The starting design is a 71-residue minibinder with three helices, and its target is an arrestin-like N-terminal domain-containing protein from Pirellulaceae. All structures and binding outcomes here are computed predictions, not laboratory measurements.

Target sequence: MNLEPKIEITLDRPNRTYLPDDELIASFEIKGTRPSEVQAIEASVLWYTEGTGEEDLATHDFRRLLPIDRNDADLTKRRKFQTRLPRSPLSYQGLIVKIRWAVRVRVFMHQGKEYMEEVPFNLGELAPAVPIATKRSSRKRADDAA

Starting design: SNYFIRKLRTFLEIVKDAHKKVPDSPNFGKFQAQINEIQKLIDKGGYSEKEFKEIKEMELALLVEIDFDQQ

Folding the sequences together gives this model.
Amino acid sequence: MNLEPKIEITLDRPNRTYLPDDELIASFEIKGTRPSEVQAIEASVLWYTEGTGEEDLATHDFRRLLPIDRNDADLTKRRKFQTRLPRSPLSYQGLIVKIRWAVRVRVFMHQGKEYMEEVPFNLGELAPAVPIATKRSSRKRADDAA
Amino acid sequence: SNYFIRKLRTFLEIVKDAHKKVPDSPNFGKFQAQINEIQKLIDKGGYSEKEFKEIKEMELALLVEIDFDQQ
């Protein structure tokens, strides 16, 4: 039987936006497979760079779950973990470099296949990311009045 | 090792290319001084893995500053 797991990840904030030193709580669940098929799970909070020609990646928090390490051998059930987010690096969407944060969950199957899912989140100030539009008086009319 | 030094040099060239794109920045001289400092650290050589990571962090922080200034 070819069962393909489905990894569901939910963060504690629907807008997935955090400030330095905030606590992040992630929930995950493995669906579409039997517990006996799952060898291990790895859950990470990490950041990586894009746009420099070479990707750098760093792990802020890492958890590895094995059936033998649990009182319950069912790794597919819903679990939560939490981490306190660092002060740096902040999420950054630049012209040259981008810095991205994500929660990543990897599922390792006894047959040797690996599945991965991730959910991005923003680490940084919310207010500067939303431009304050400068309202100007209506100075231009629609051109199709002719 | 030679691998780590090549990575630092490659990244510094990226920083230098970014710096050239902001010639009118009020911070142009400050950025140049930081590039020169990093260049001296790289040329000194003989780094531990910890020291390599620290220099790489300096390079990334500088690149972000230049990128932000360009915007």
């Amino acid at each position: 039987m070819n069962l393909e797991p489905k990894i569901e990840i939910t963060l504690d904030r629907p807008n997935r936006t955090y400030l330095p030193d905030d606590e992040l709580i992630a929930s995950f669940e493995i669906k579409g497979t039997r517990p006996s098929e799952v060898q291990a799970i790895e859950a990470s909070v990490l950041w990586y760079t894009e746009g420099t020609g070479e990707e750098d990646l760093a792990t802020h928090d890492f958890r590895r779950l094995l059936p033998i390490d649990r009182n319950d051998a069912d790794l597919t059930k819903r679990r939560k973990f939490q981490t306190r987010l660092p002060r740096s690096p902040l999420s950054y969407q630049g012209l040259i470099v981008k810095i991205r944060w994500a929660v990543r969950v990897r599922v390792f199957m006894h047959q040797g296949k690996e599945y991965m899912e991730e959910v991005p989140f923003n680490l940084g100030e919310l207010a500067p990311a939303v431009p304050i539009a400068t309202k100007r008086s209506s100075r231009k009319r629609a051109d199709d009045a002719a | 090792s030679n691998y780590f030094i090549r990575k630092l040099r490659t990244f510094l060239e990226i920083v230098k290319d970014a710096h050239k794109k902001v010639p009118d920045s009020p911070n142009f001289g400050k950025f140049q001084a930081q590039i020169n400092e990093i260049q001296k650290l790289i040329d000194k050589g003989g780094y531990s893995e910890k020291e390599f990571k620290e220099i790489k962090e300096m390079e990334l922080a500088l690149l972000v500053e230049i990128d932000f200034d360009q915007q």

Helix 3 makes most of the contacts, running from the target's Asp56, past Trp47 and Thr49, to its loop spanning Tyr92 to Val97. Helix 1 touches target Thr52. Each mutant carries one or two swaps in the template, the best binder so far.

## Mutant 1

Binder Lys56, on helix 3, forms a salt bridge with target Asp56. What does phenylalanine in place of Lys56 do?

Result: Computed binding goes down sharply, and no reliable pose emerges. An uncharged ring cannot pair with the aspartate, which probably explains the loss.

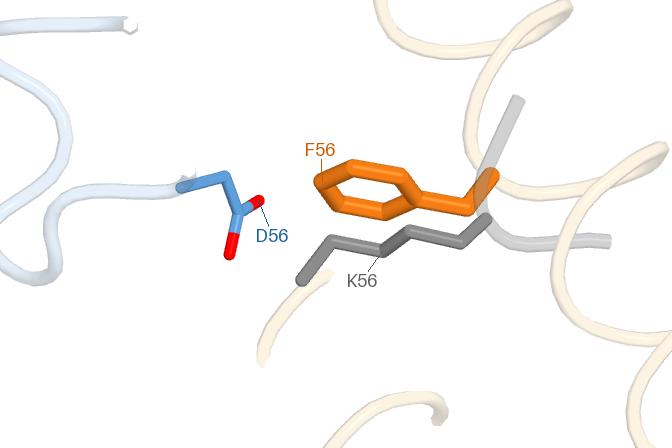
Phenylalanine in place of Lys56 near target Asp56, with the old side chain gray, the new one orange and target residues blue. Here and below, any dashes link polar atoms that lie close in one sampled model; the discussion ignores those that don't recur across predictions.

## Mutant 2

Gln70, at the end of helix 3, only grazes target Leu95 and Ile96. How does leucine in place of Gln70 fare?

Result: The swap is predicted to boost binding and enters the template. Leucine rests against target Ile96, and likely suits this nonpolar patch better than a polar amide does.

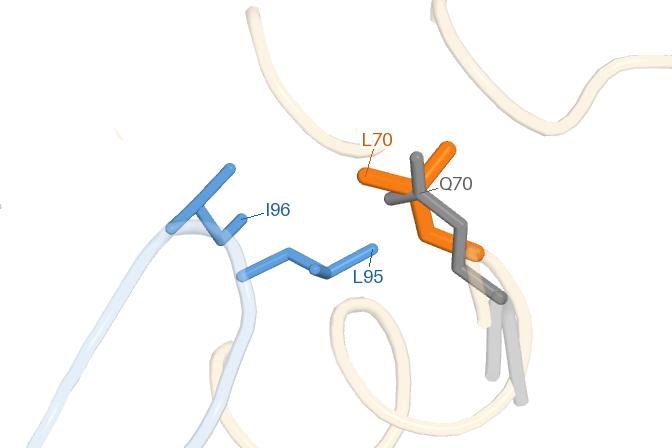
Leucine in place of Gln70, beside target Leu95 and Ile96.

## Mutant 3

Lys56 pairs with target Asp56. Asp67, also on helix 3, nestles into the target loop, hydrogen-bonding to Tyr92 and the backbone of Leu95, Ile96 and Val97. What follows from alanine in place of Lys56 and leucine in place of Asp67?

Result: The pair is predicted to be strongly deleterious, leaving the binder's placement uncertain. Neither new side chain can make the old polar contacts, so either swap could be responsible.

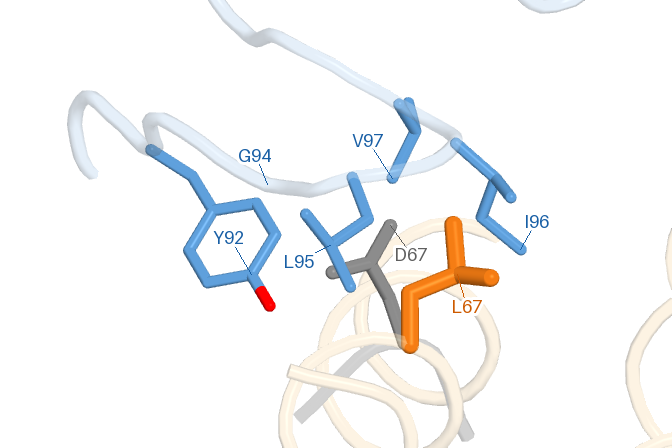
Leucine in place of Asp67, with target Tyr92 and Gly94 to Val97.

## Mutant 4

Lys7, on helix 1, also forms a salt bridge with target Asp56, while Asp67 holds the target loop. What about tyrosine in place of Lys7 with leucine in place of Asp67?

Result: Computed binding goes far down, with no dependable pose. Both swaps remove a charge that had a polar partner, a plausible cause, though their effects cannot be separated.

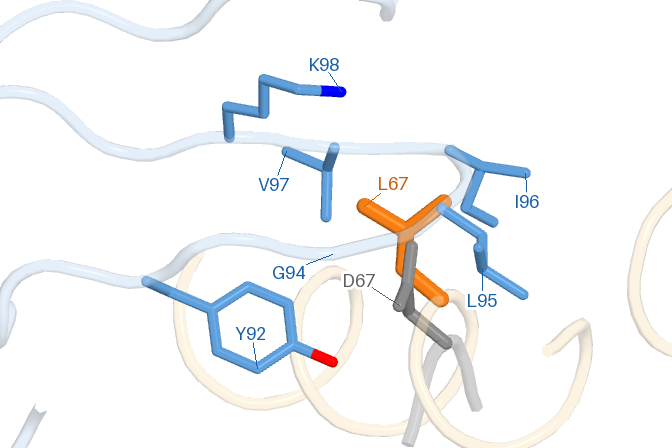
Leucine in place of Asp67, with target Tyr92 and Gly94 to Lys98.

## Mutant 5

Binder Leu70 lies against target Ile96. What happens with proline in place of Leu70?

Result: Proline is predicted to diminish binding greatly, and the complex becomes uncertain. Lacking a backbone amide hydrogen, it may distort the end of helix 3, close to Asp67.

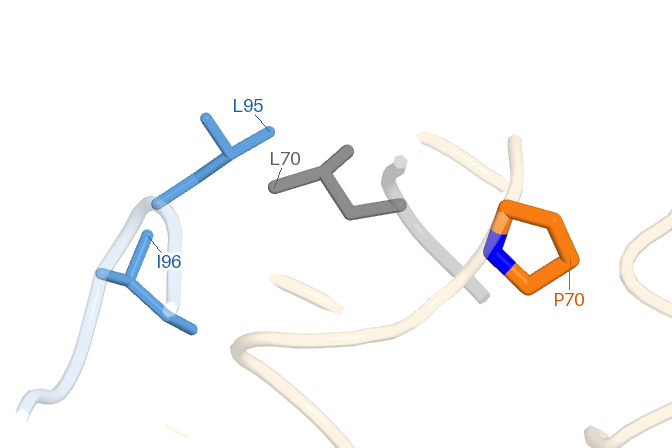
Proline in place of Leu70, near target Leu95 and Ile96.

## Mutant 6

Val64, on helix 3, sits against target Tyr92. How does methionine in place of Val64 compare?

Result: Computed binding goes down steeply, without a trustworthy pose. Both residues are nonpolar, so shape is the likelier problem: the longer chain may crowd the target loop.

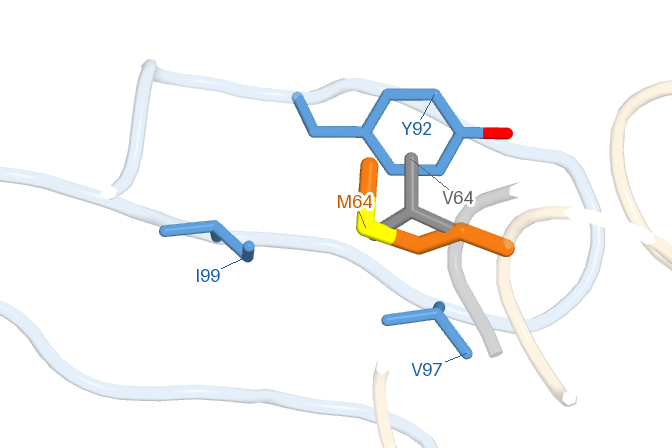
Methionine in place of Val64, with target Tyr92, Val97 and Ile99.

## Mutant 7

Ala18, on helix 1, just brushes target Ile96, and Asp67 hydrogen-bonds to the same loop. What comes of tryptophan in place of both Ala18 and Asp67?

Result: The mutant is predicted to be highly deleterious and cannot be placed reliably. Lost hydrogen bonds, the bulk of either ring, or both could account for this.

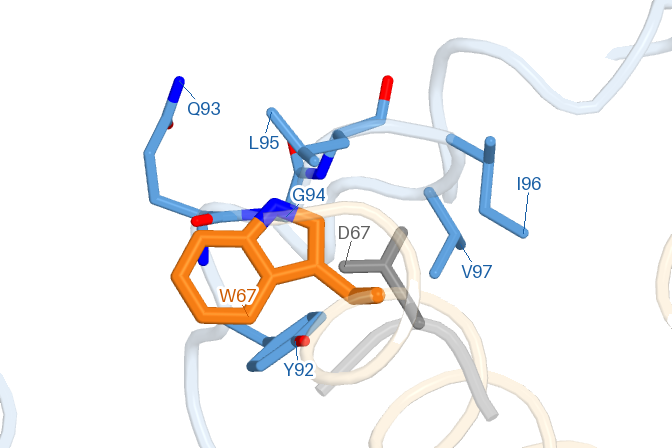
Tryptophan in place of Asp67, with target Tyr92 through Val97.

## Mutant 8

Binder Leu70 makes a nonpolar contact with target Ile96. What is the effect of lysine in place of Leu70?

Result: Lysine is predicted to diminish binding severely, and no clear pose remains. A charge is probably harder to accommodate beside this greasy patch than either leucine or the original neutral glutamine.

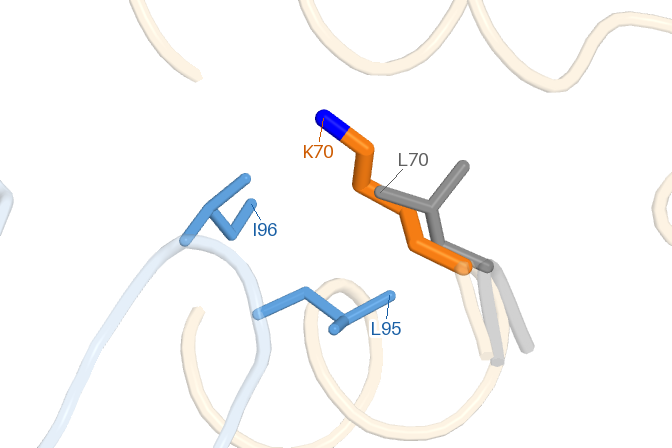
Lysine in place of Leu70, near target Leu95 and Ile96.

## Mutant 9

Ile14, on helix 1, touches target Thr52, and the backbone of Phe68, on helix 3, hydrogen-bonds to target Tyr92. What do valine in place of Ile14 and methionine in place of Phe68 do?

Result: Computed binding goes up, and both swaps join the template. The old contacts persist, and Met68 also presses against target Tyr92. Its flexible chain may fit the ring better, but neither swap is tested alone.

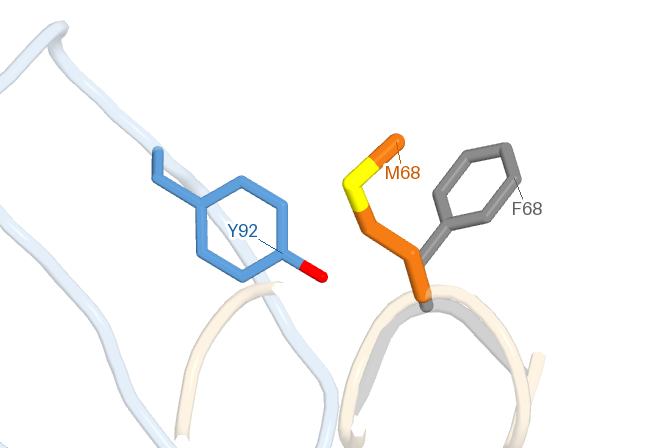
Methionine in place of Phe68, beside target Tyr92.

## Mutant 10

Binder Asp67 hydrogen-bonds to target Tyr92 and the backbone of Leu95 to Val97. How does threonine in place of Asp67 fare?

Result: This swap alone is predicted to be strongly deleterious, with no convincing pose. Threonine is polar but shorter and uncharged, suggesting that the loop's backbone amides need a carboxylate partner.

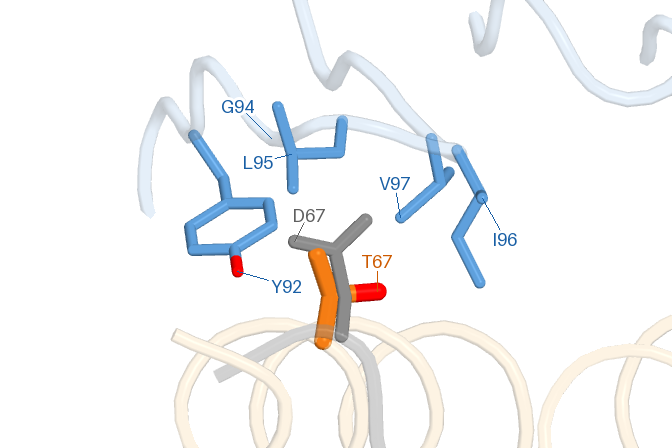
Threonine in place of Asp67, with target Tyr92 and Gly94 to Val97.

## Mutant 11

Glu57, on helix 3, has no consistent contact with the target. What happens with methionine in place of Glu57?

Result: Methionine is predicted to be beneficial and is carried forward. It reaches target Trp47 and Pro89, while binder Leu60 gives up its contact with that proline. Covering these nonpolar rings likely provides the gain.

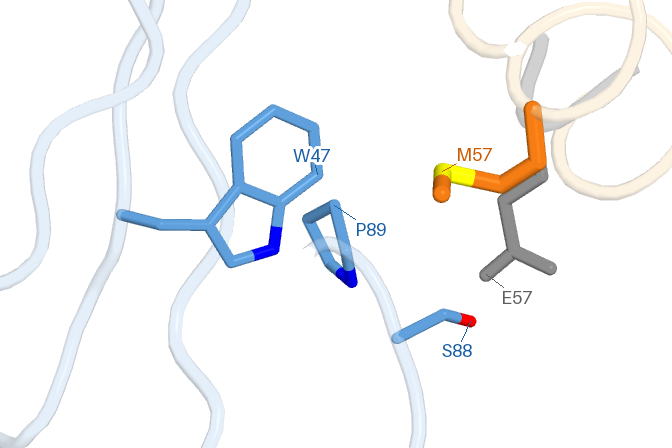
Methionine in place of Glu57, with target Trp47, Ser88 and Pro89.

## Mutant 12

Binder Met57 lies across target Trp47 and Pro89. How does isoleucine in place of Met57 compare?

Result: Computed binding goes down, so methionine stays. Isoleucine still meets Trp47 but misses Pro89, probably because its branched chain has less reach.

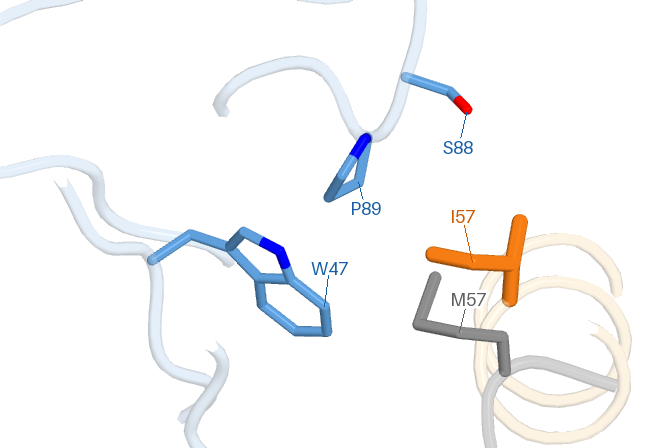
Isoleucine in place of Met57, with target Trp47, Ser88 and Pro89.

## Mutant 13

Asn36, on helix 2, makes no lasting target contact. What does glutamine in place of Asn36 do?

Result: The swap is predicted to be neutral and is not kept. Glutamine finds no partner either. Binder Leu63 loses contact with target Ile96, apparently at little cost.

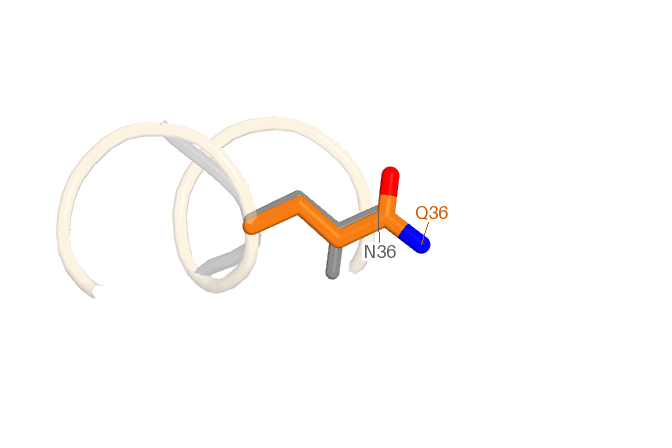
Glutamine in place of Asn36, with no target residue close enough to draw.

## Mutant 14

On helix 3, Leu60 nestles against target Trp47, Thr49 and Ile99, while Met68 touches target Tyr92 and hydrogen-bonds to it through the backbone. What about glutamate in place of Leu60 with valine in place of Met68?

Result: Computed binding goes down markedly, and the pose is unresolved. Burying a charge in a largely nonpolar patch is a likely cause, though the shorter valine may contribute.

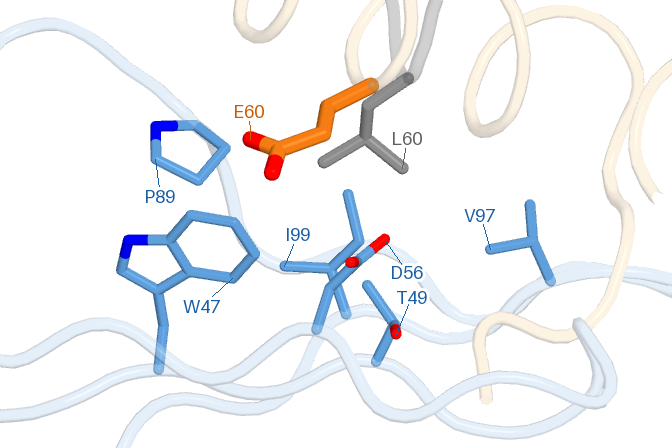
Glutamate in place of Leu60, with target residues including Trp47, Thr49 and Ile99.

## Mutant 15

Binder Asn36 has no regular partner on the target. What follows from aspartate in place of Asn36?

Result: Computed binding holds about level, and the template stands. Binder Leu63 again loses target Ile96, and the new charge seems too remote to matter.

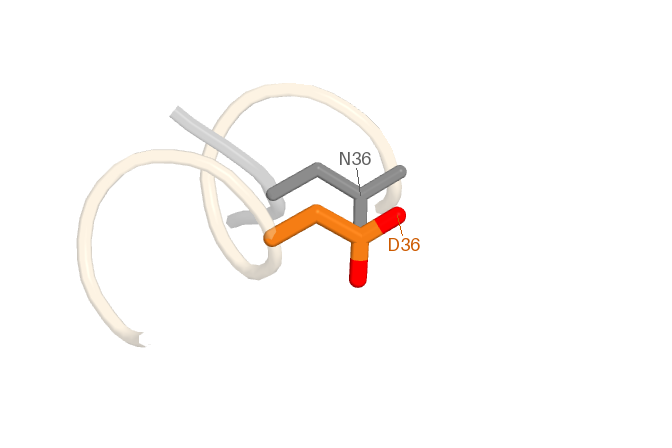
Aspartate in place of Asn36, with no target residue near enough to show.

## Mutant 16

Phe11, on helix 1, leans on target Thr52. What is the effect of glutamine in place of Phe11?

Result: It is predicted to be neutral, so Phe11 remains. Glutamine keeps the contact, suggesting that a ring is unnecessary. Binder Thr10 now touches target Gly53, and binder Leu63 trades target Ile96 for Thr52.

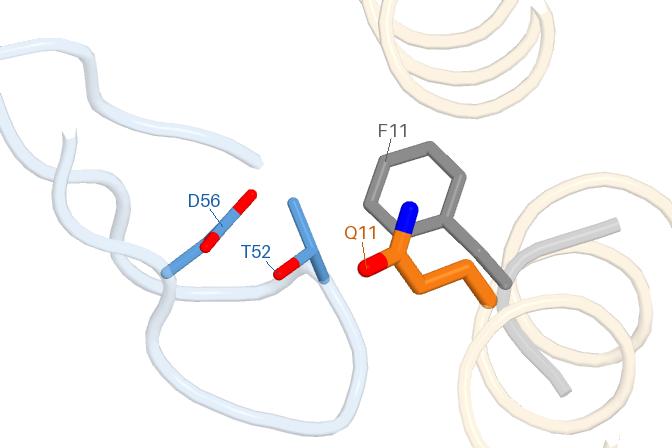
Glutamine in place of Phe11, with target Thr52 and Asp56.

## Mutant 17

Met58, on helix 3, forms no persistent target contact. How does lysine in place of Met58 fare?

Result: Computed binding is essentially unchanged, and the template keeps Met58. Although binder Leu63 loses target Ile96, lysine itself stays out of the interface, which probably explains the tolerance.

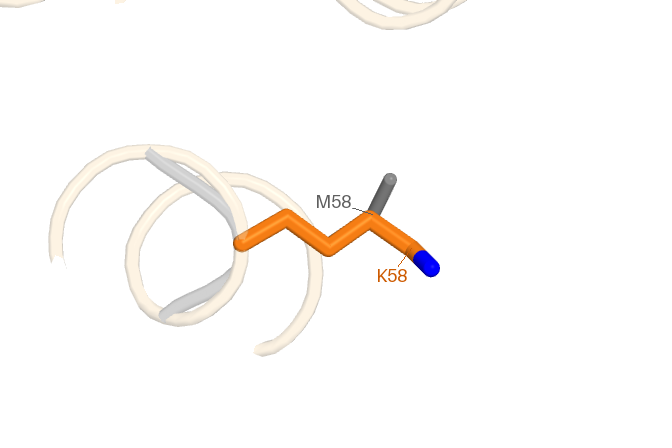
Lysine in place of Met58, with no target residue close enough to appear.

## Mutant 18

On helix 1, Phe11 rests on target Thr52, which Val14 only skims. What comes of glutamine in place of Phe11 with alanine in place of Val14?

Result: The pair is predicted to be neutral and is not adopted. Gln11 hydrogen-bonds to the backbone of target Glu54, while binder Ala14 and Leu63 meet target Thr52. These contacts may simply offset the lost nonpolar bulk.

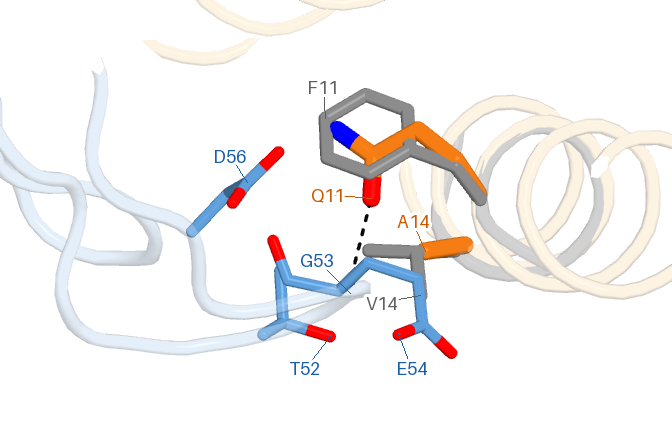
Glutamine in place of Phe11 and alanine in place of Val14, with target Thr52, Gly53, Glu54 and Asp56.

## What the target wants

The best design is mutant 11, which carries Val14, Met57, Met68 and Leu70 and is predicted to bind far better than the start.

Final design: SNYFIRKLRTFLEVVKDAHKKVPDSPNFGKFQAQINEIQKLIDKGGYSEKEFKEIKMMELALLVEIDMDLQ

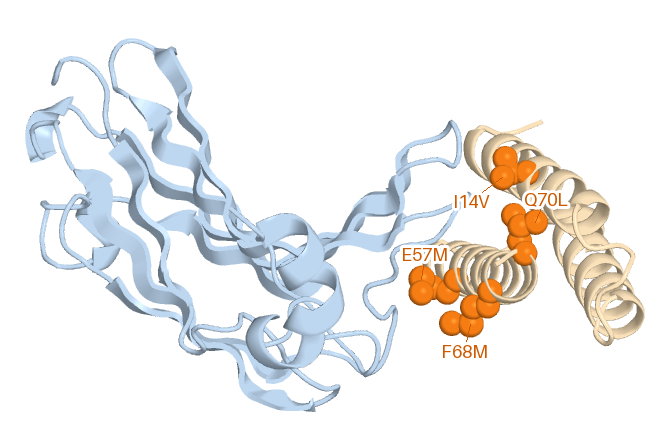
The final complex, with the target pale blue, the binder pale orange and side chains that differ from the start as orange spheres.

The predictions favor two charged anchors on binder helix 3: Lys56 to pair with target Asp56, and Asp67 to hydrogen-bond with target Tyr92 and the loop backbone. Around them they favor well-fitted nonpolar side chains: a long Met57 over target Trp47 and Pro89, Leu60 against target Trp47, Thr49 and Ile99, and a compact Val64 at target Tyr92. Binder Leu63, Met68 and Leu70 line the target loop, and Gln71 adds a hydrogen bond to its tyrosine.

Binder positions 11, 14, 36 and 58 tolerate the swaps tried. The predictions argue against replacing either anchor, lengthening Val64, shortening Met57, putting proline or lysine at position 70 and, less certainly, placing a charge at position 60.